Q: What is the target, and where does the binder sit?

A: It is an HMA domain-containing protein from Pseudomonadota. The binder, an antibody Fv, covers parts of its helices and the adjoining loops. All structures here are modeled, so every effect on binding is a prediction, not a measurement.

Q: The target sequence is: MTTLTIPDMHCGKCRASVEAALRGLEQVRDVCFDAEARLAHVIGDASDPTLIAVLNDIGFDAQIQP

The starting Fv is: VH: QVQLVESGGGVVQPGGSLRLSCAASGFTFSKHSMHWVRQVPGKGLEWVAIIMRNGKQQYYADSVQGRFTISRDNSKKTLFLRMNSLRAEDTAVYYCAKLILLFSDEDYWGQGTLVTVSS VL: DIQMTQSPSTLSASVGDRVTITCRASQGVRTSLAWYQQKPGKAPKLLIYKASSLQSGVPSRFSGSGSGTEFTLTITSLQPEDFATYYCQQYNNGVTFGQGTKVEIK

Backbone model:
């Protein structure tokens, strides 16, 4: 499980866009969110750079949490 | 017109260092992750490194991890690759690139700069 | 890493021939696959993205197909300017290039 901090994920519309982008990756099996903390929990085999780059491509910065 | 222009290539002895630069123009540099891709003359393309658009995350191929450092200056629209502890197998043409991604339909490549690691 | 294997490594053809190059991925990449053309001394030029989408300015004799693990690039009537090396690249998980296919004049 990889946890991403996504500072600009302010609303349900932003979360829906982020979710669609992450689920578009074949190596992502599941995604769940903590909207208050601006976190996405990603389950699967997608690499850290792949996750961040996909979110950057749709206009969101992201950071891997240890 | 989009341009990526690499510089800083040259001949260096094994164990030496070089710093490559890539000047970007014609697109919003700060919105895109940037890559270095290299090619040994007469051989295939090898991905080297990525830096994310805000400059805070960097990832490297195993072959260069710990020896190379990718960086960027978004205010100067410039990408960098500092190469330390150079080896003969690092001899290649180095390309600065914005590569295609899942939601992207455009790529940009520079002309490349040659790095030769030779005694 | 996702390994990309191209076949053939070298292909001899004549002007006007139909040419097919295959790219196989070690893991599924859906349609996140690109094809590049490279001529000596030049940077790679993008031909196809998303497995089958033709890049702007690329002649319609180029086409791509496939999804998952098997992909093809087809040139339906080879022109003199098409003698080059072709690379596939996956971008579904990291970035990996195929080893290349050199298309040579017969």
């Amino acid at each position: 499980m990889t946890t991403l901090t996504i500072p600009d994920m302010h609303c349900g519309k932003c979360r829906a866009s982020v979710e669609a982008a992450l689920r578009g990756l074949e190596q992502v099996r599941d995604v769940c969110f903590d909207a208050e903390a601006r976190l996405a929990h990603v389950i699967g085999d997608a690499s850290d750079p792949t996750l961040i780059a996909v979110l950057n491509d749709i206009g969101f910065d992201a950071q891997i949490q240890p | 017109q989009v341009q990526l222009v690499e510089s800083g290539g040259g001949v260096v002895q094994p164990g030496g260092s070089l710093r490559l630069s890539c000047a970007a123009s014609g697109f919003t540099f700060s919105k895109h992750s940037m890559h270095w891709v290299r090619q040994v003359p007469g051989k295939g393309l090898e991905w080297v490194a990525i830096i994310m658009r805000n400059g805070k995350q960097q990832y490297y191929a195993d072959s260069v991890q710990g020896r190379f450092t990718i960086s960027r200056d978004n205010s100067k629209k410039t990408l960098f690759l500092r190469m330390n502890s150079l080896r003969a197998e690092d001899t290649a043409v180095y390309y600065c690139a914005k590569l295609i991604l899942l939601f992207s339909d455009e790529d940009y490549w520079g002309q490349g700069t040659l790095v030769t690691v030779s005694s | 890493d996702i390994q990309m294997t191209q076949s053939p490594s070298t292909l001899s053809a004549s002007v006007g021939d139909r040419v097919t190059i295959t790219c196989r991925a070690s893991q599924g990449v859906r349609t996140s696959l690109a094809w590049y053309q490279q001529k000596p001394g030049k940077a790679p030029k993008l031909l196809i993205y998303k497995a089958s989408s033709l890049q702007s300015g690329v002649p319609s004799r180029f086409s791509g197909s496939g999804s998952g693990t098997e992909f093809t690039l087809t040139i339906t009537s080879l022109q003199p300017e098409d003698f080059a090396t072709y690379y596939c690249q996956q971008y579904n998980n990291g970035v990996t290039f195929g080893q290349g296919t050199k298309v040579e004049i017969k």

How are residues named?

A: Numbering is sequential along each chain. HC and LC mark the binder's heavy and light chains.

Q: What does HC S33→P do?

A: HC S33, in CDR-H1, has no steady contact with the target. The design is expected to be a weaker binder than the start, our reference. The pose changes, with proline against target D8, perhaps because its rigid ring reshapes the loop.

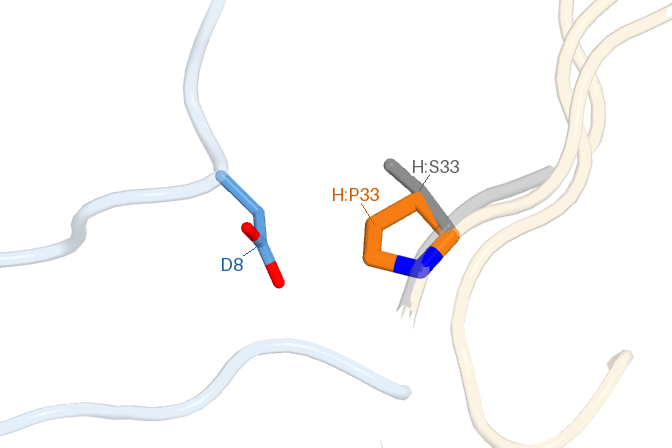
HC S33→P near target D8, with the old binder laid onto the new pose, the old side chain gray, the new one orange and target residues blue. Only one of the repeated predictions is pictured each time, with dashes for its possible hydrogen bonds; the text counts only contacts that most of the models share.

Q: And LC G94→T?

A: This CDR-L3 glycine hydrogen-bonds to target T50 through its backbone. A much weaker binder is expected. Threonine only grazes target S47, P49 and T50, and the bond disappears, as does one from LC R30 to target G24. The loop may need glycine's small size or backbone freedom.

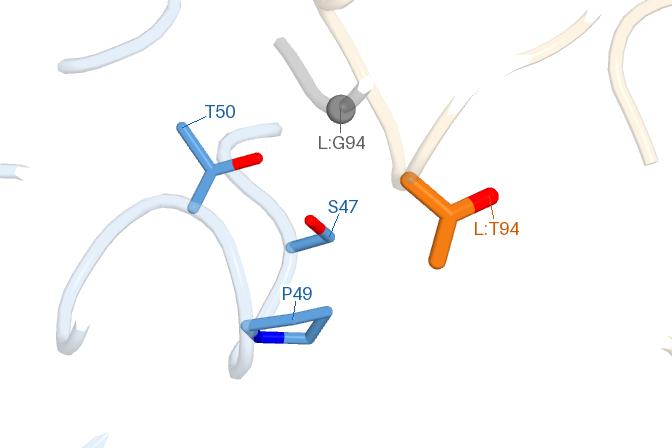
LC G94→T with target S47, P49 and T50.

Q: What about LC N93→W, next door?

A: LC N93 rests against target Q27 and A46 and hydrogen-bonds to S47 and T50. This design is expected to bind far more weakly. The pose changes, putting tryptophan against target H10, C11, G12, R15 and A35. The bulky ring probably cannot fit the original polar niche.

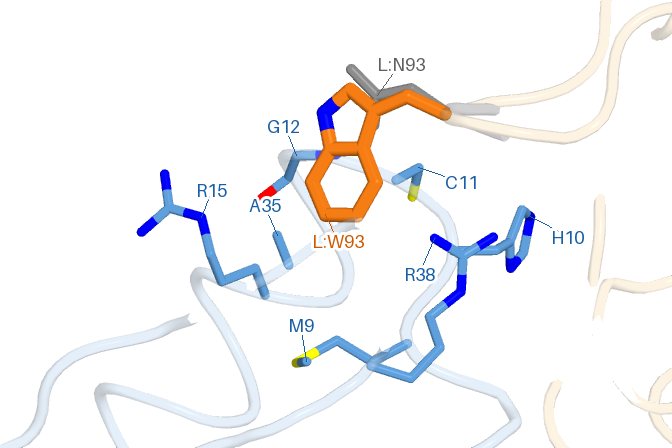
LC N93→W near target H10, C11, G12, R15 and A35, with the old binder laid onto the new pose.

Q: How does HC Y59→R fare?

A: The CDR-H2 tyrosine lies against target D48, P49 and I52. Expect a much weaker binder. No reliable pose emerges, so arginine's contacts are unknown, but a flexible, charged chain plausibly covers proline and isoleucine less well than a flat ring.

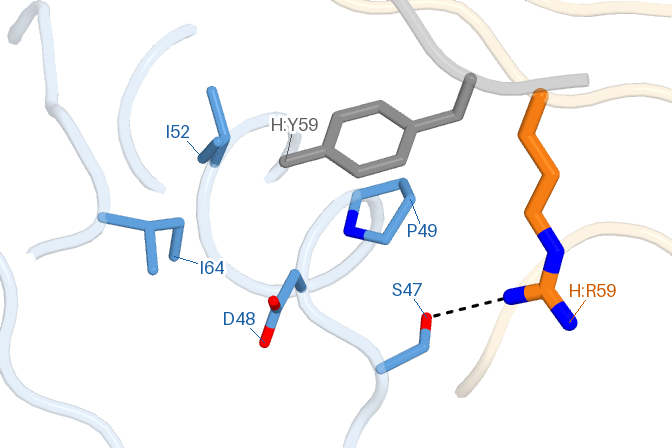
HC Y59→R with target S47, D48, P49, I52 and I64.

Q: What happens with LC N93→Y?

A: Replacing the asparagine bonded to target S47 and T50 gives a design expected to be far weaker than the reference. Tyrosine leans on target D45, A46 and S47 without those bonds, and LC R30 loses its bond to target G24. Surface contact apparently cannot replace the amide's bonding.

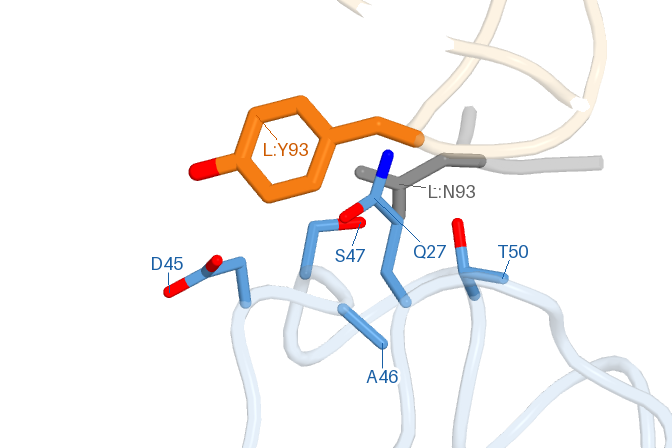
LC N93→Y with target Q27, D45, A46, S47 and T50.

Q: And LC N93→H?

A: The same hydrogen-bonding asparagine goes, and a much weaker binder is expected. Histidine only brushes target S47. HC F103 gains contact with target V54, but LC G28 loses its bond to target Q27. With tryptophan and tyrosine, this suggests that the niche suits a compact amide better than a ring.

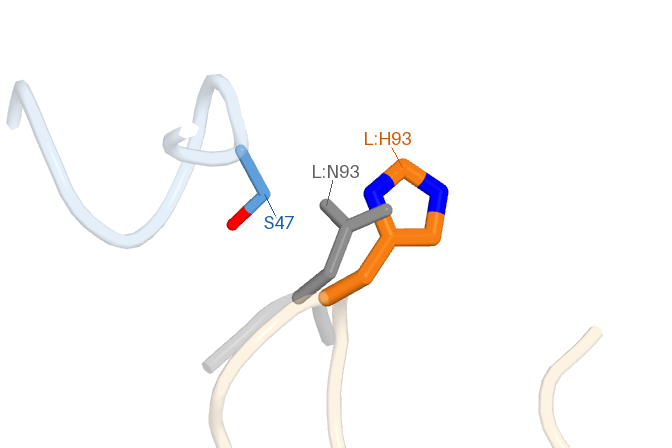
LC N93→H near target S47, with the old binder laid onto the new pose.

Q: What does LC N92→G do?

A: This CDR-L3 asparagine skims target G24, L25, E26, Q27 and T50. The design is expected to be a stronger binder and becomes the reference. Glycine lightly touches target L25, Q27 and T50. No new bond explains the gain; removing the side chain may relieve crowding or avoid burying an unpaired amide.

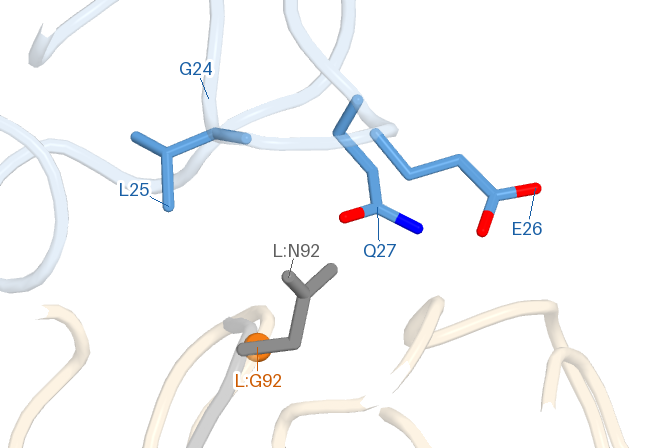
LC N92→G with target G24, L25, E26 and Q27.

Q: How about HC R53→K?

A: This CDR-H2 arginine contacts target N56 and G59, hydrogen-bonds to both and forms a salt bridge with D61. With lysine, the expected binding is much weaker. The salt bridge and N56 contact survive, but the hydrogen bonds and G59 contact do not. Arginine's broad guanidinium group seems to supply more than charge.

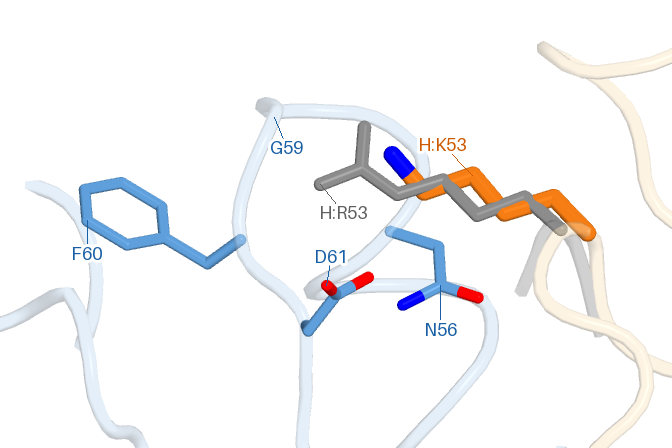
HC R53→K with target N56, G59, F60 and D61.

Q: And HC L101→G?

A: The CDR-H3 leucine sits against target D57. A stronger binder is expected, so the reference now carries both glycine substitutions. Glycine hardly reaches target D57, and HC F103 loses its backbone bond to that residue, while LC Q27 gains a hydrogen bond to target Q27. Removing a greasy group beside a carboxylate, or freeing the loop, may help.

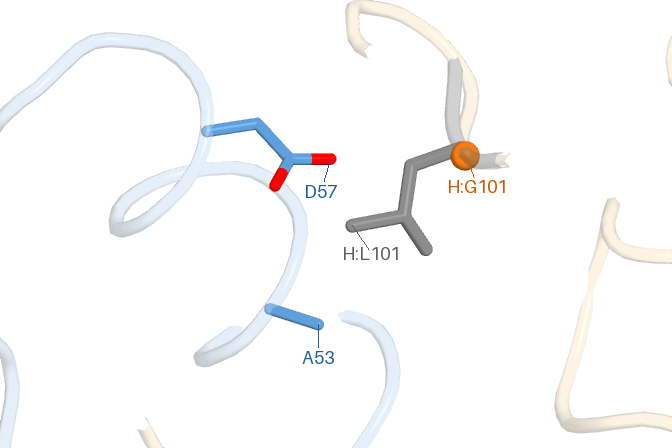
HC L101→G with target A53 and D57.

Q: What comes of LC R30→K?

A: This CDR-L1 arginine hydrogen-bonds to the backbone of target R23 and G24, and lies against E26, bonding to it through its own backbone. The design is expected to bind about as well as the reference, which stays. Lysine keeps all these contacts, so either long, positive side chain appears adequate.

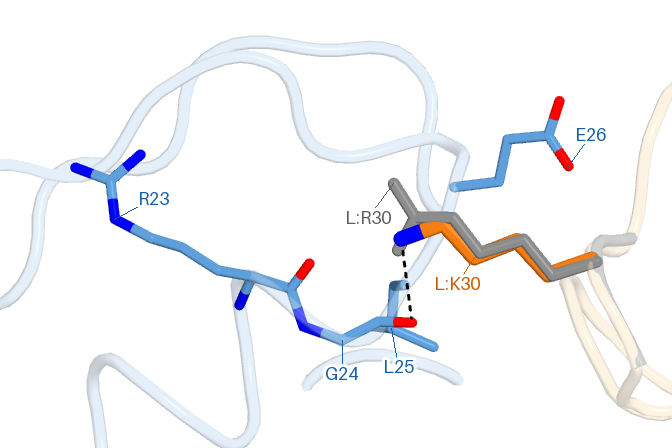
LC R30→K with target R23, G24, L25 and E26.

Q: And HC L102→V?

A: The CDR-H3 leucine covers target G24, L25 and V54. Expected binding is essentially unchanged, and leucine stays. Valine retains only the V54 contact. LC R30 gains a salt bridge with target E26, while LC Q27, V29 and R30 lose bonds to target Q27, E26 and R23, respectively. These changes may offset each other.

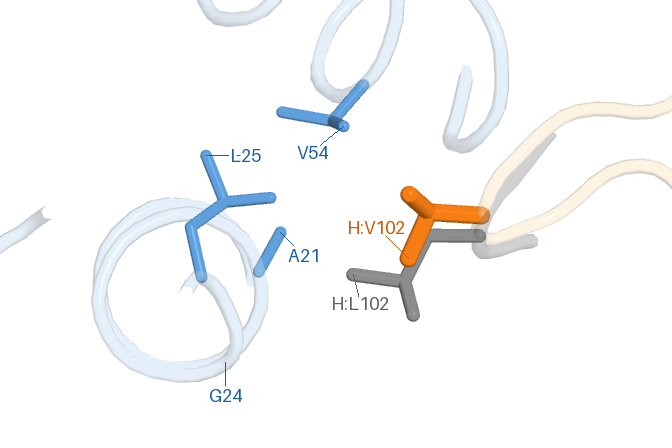
HC L102→V with target A21, G24, L25 and V54.

Q: What does HC F103→S do?

A: The phenylalanine nestles against target A21, V54 and I58. This design is expected to be a weaker binder. Serine touches target D57 instead, probably leaving that hydrophobic patch poorly covered.

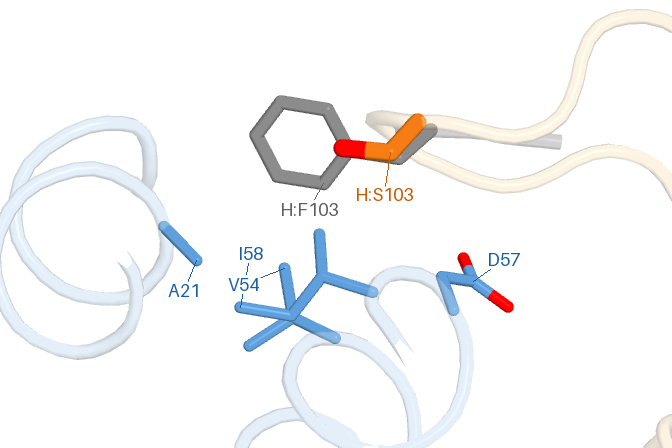
HC F103→S with target A21, V54, D57 and I58.

Q: What about LC G94→D?

A: This replaces the glycine whose backbone bonds to target T50, and a far weaker binder is expected. Aspartate keeps that bond and adds one to target S47, so the contacts do not explain the loss. As with threonine, a side chain here may strain the loop.

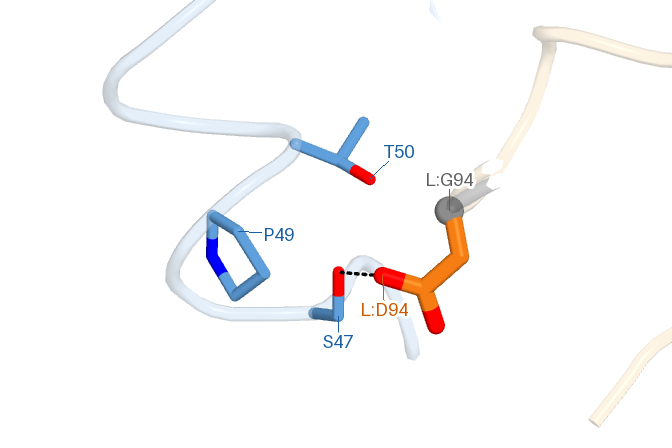
LC G94→D with target S47, P49 and T50.

Q: And HC S104→N?

A: In the reference, this CDR-H3 serine only grazes target D57. The design is expected to bind much more weakly. Asparagine finds no steady contact, HC L102 leaves target L25, and LC Q27 loses its bond to target Q27. Serine may help shape the loop.

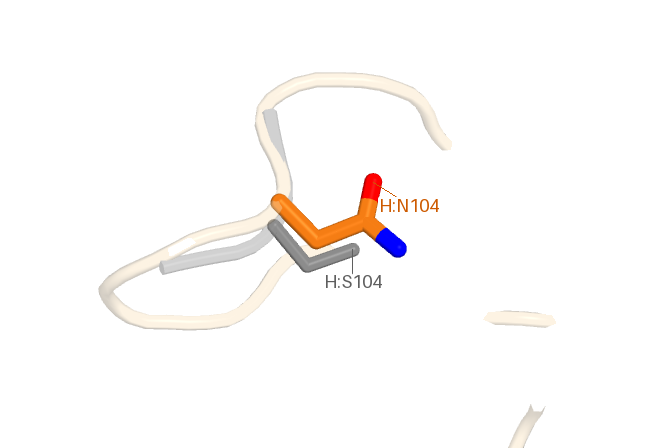
HC S104→N, with the old binder laid onto the new pose and no target residue close enough to draw.

Q: How does HC G101→V fare?

A: The glycine has only slight contact with target D57. With valine, a much weaker binder is expected. It presses against target D57 and restores the backbone bond from HC F103, so added contact is no guarantee. Like leucine, valine may restrict the loop or crowd the carboxylate.

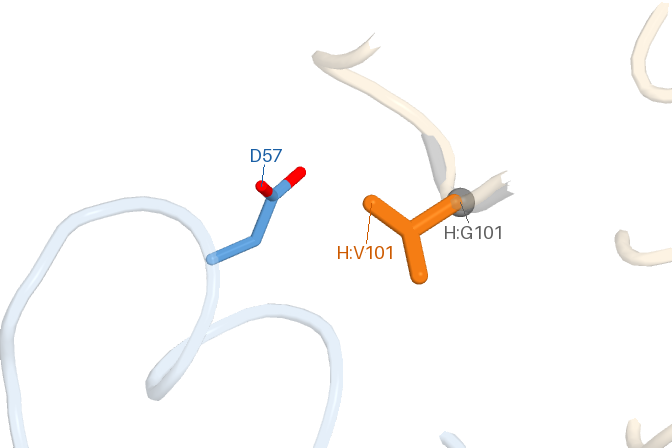
HC G101→V with target D57.

Q: Which design is best overall?

A: The one with LC N92→G + HC L101→G, expected to be a much stronger binder than the start, with a confidently modeled interface.

Its sequence is: VH: QVQLVESGGGVVQPGGSLRLSCAASGFTFSKHSMHWVRQVPGKGLEWVAIIMRNGKQQYYADSVQGRFTISRDNSKKTLFLRMNSLRAEDTAVYYCAKLIGLFSDEDYWGQGTLVTVSS VL: DIQMTQSPSTLSASVGDRVTITCRASQGVRTSLAWYQQKPGKAPKLLIYKASSLQSGVPSRFSGSGSGTEFTLTITSLQPEDFATYYCQQYGNGVTFGQGTKVEIK

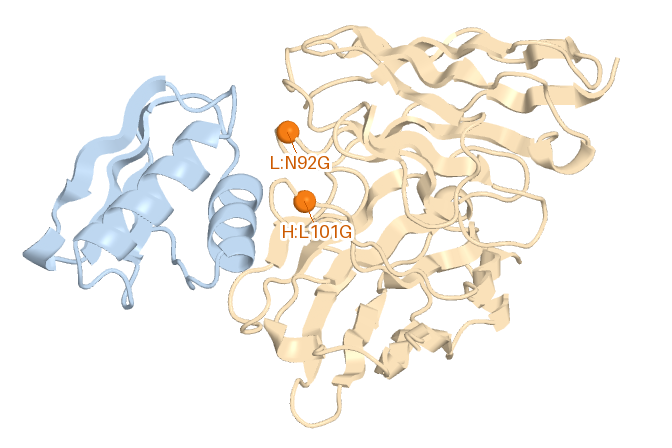
The final complex, with the target pale blue, the binder pale orange and the substituted positions as orange spheres.

Q: What does this target want from a binder?

A: The predictions favor aromatic cover from HC Y59 over target P49 and I52, and from HC F103 over target A21, V54 and I58. They favor arginine at HC 53 for target G59 and D61, and asparagine at LC 93 for target S47. Arginine or lysine serves at LC 30, and leucine or valine at HC 102. HC M52 and Q57 and LC Q27 to V29 also contribute contacts but are not varied.

Glycine is favored at LC 92, LC 94 and HC 101, and serine at HC 33 and HC 104. The predictions argue against rings at LC 93, proline at HC 33 and extra bulk at the glycine positions, even when it adds contacts.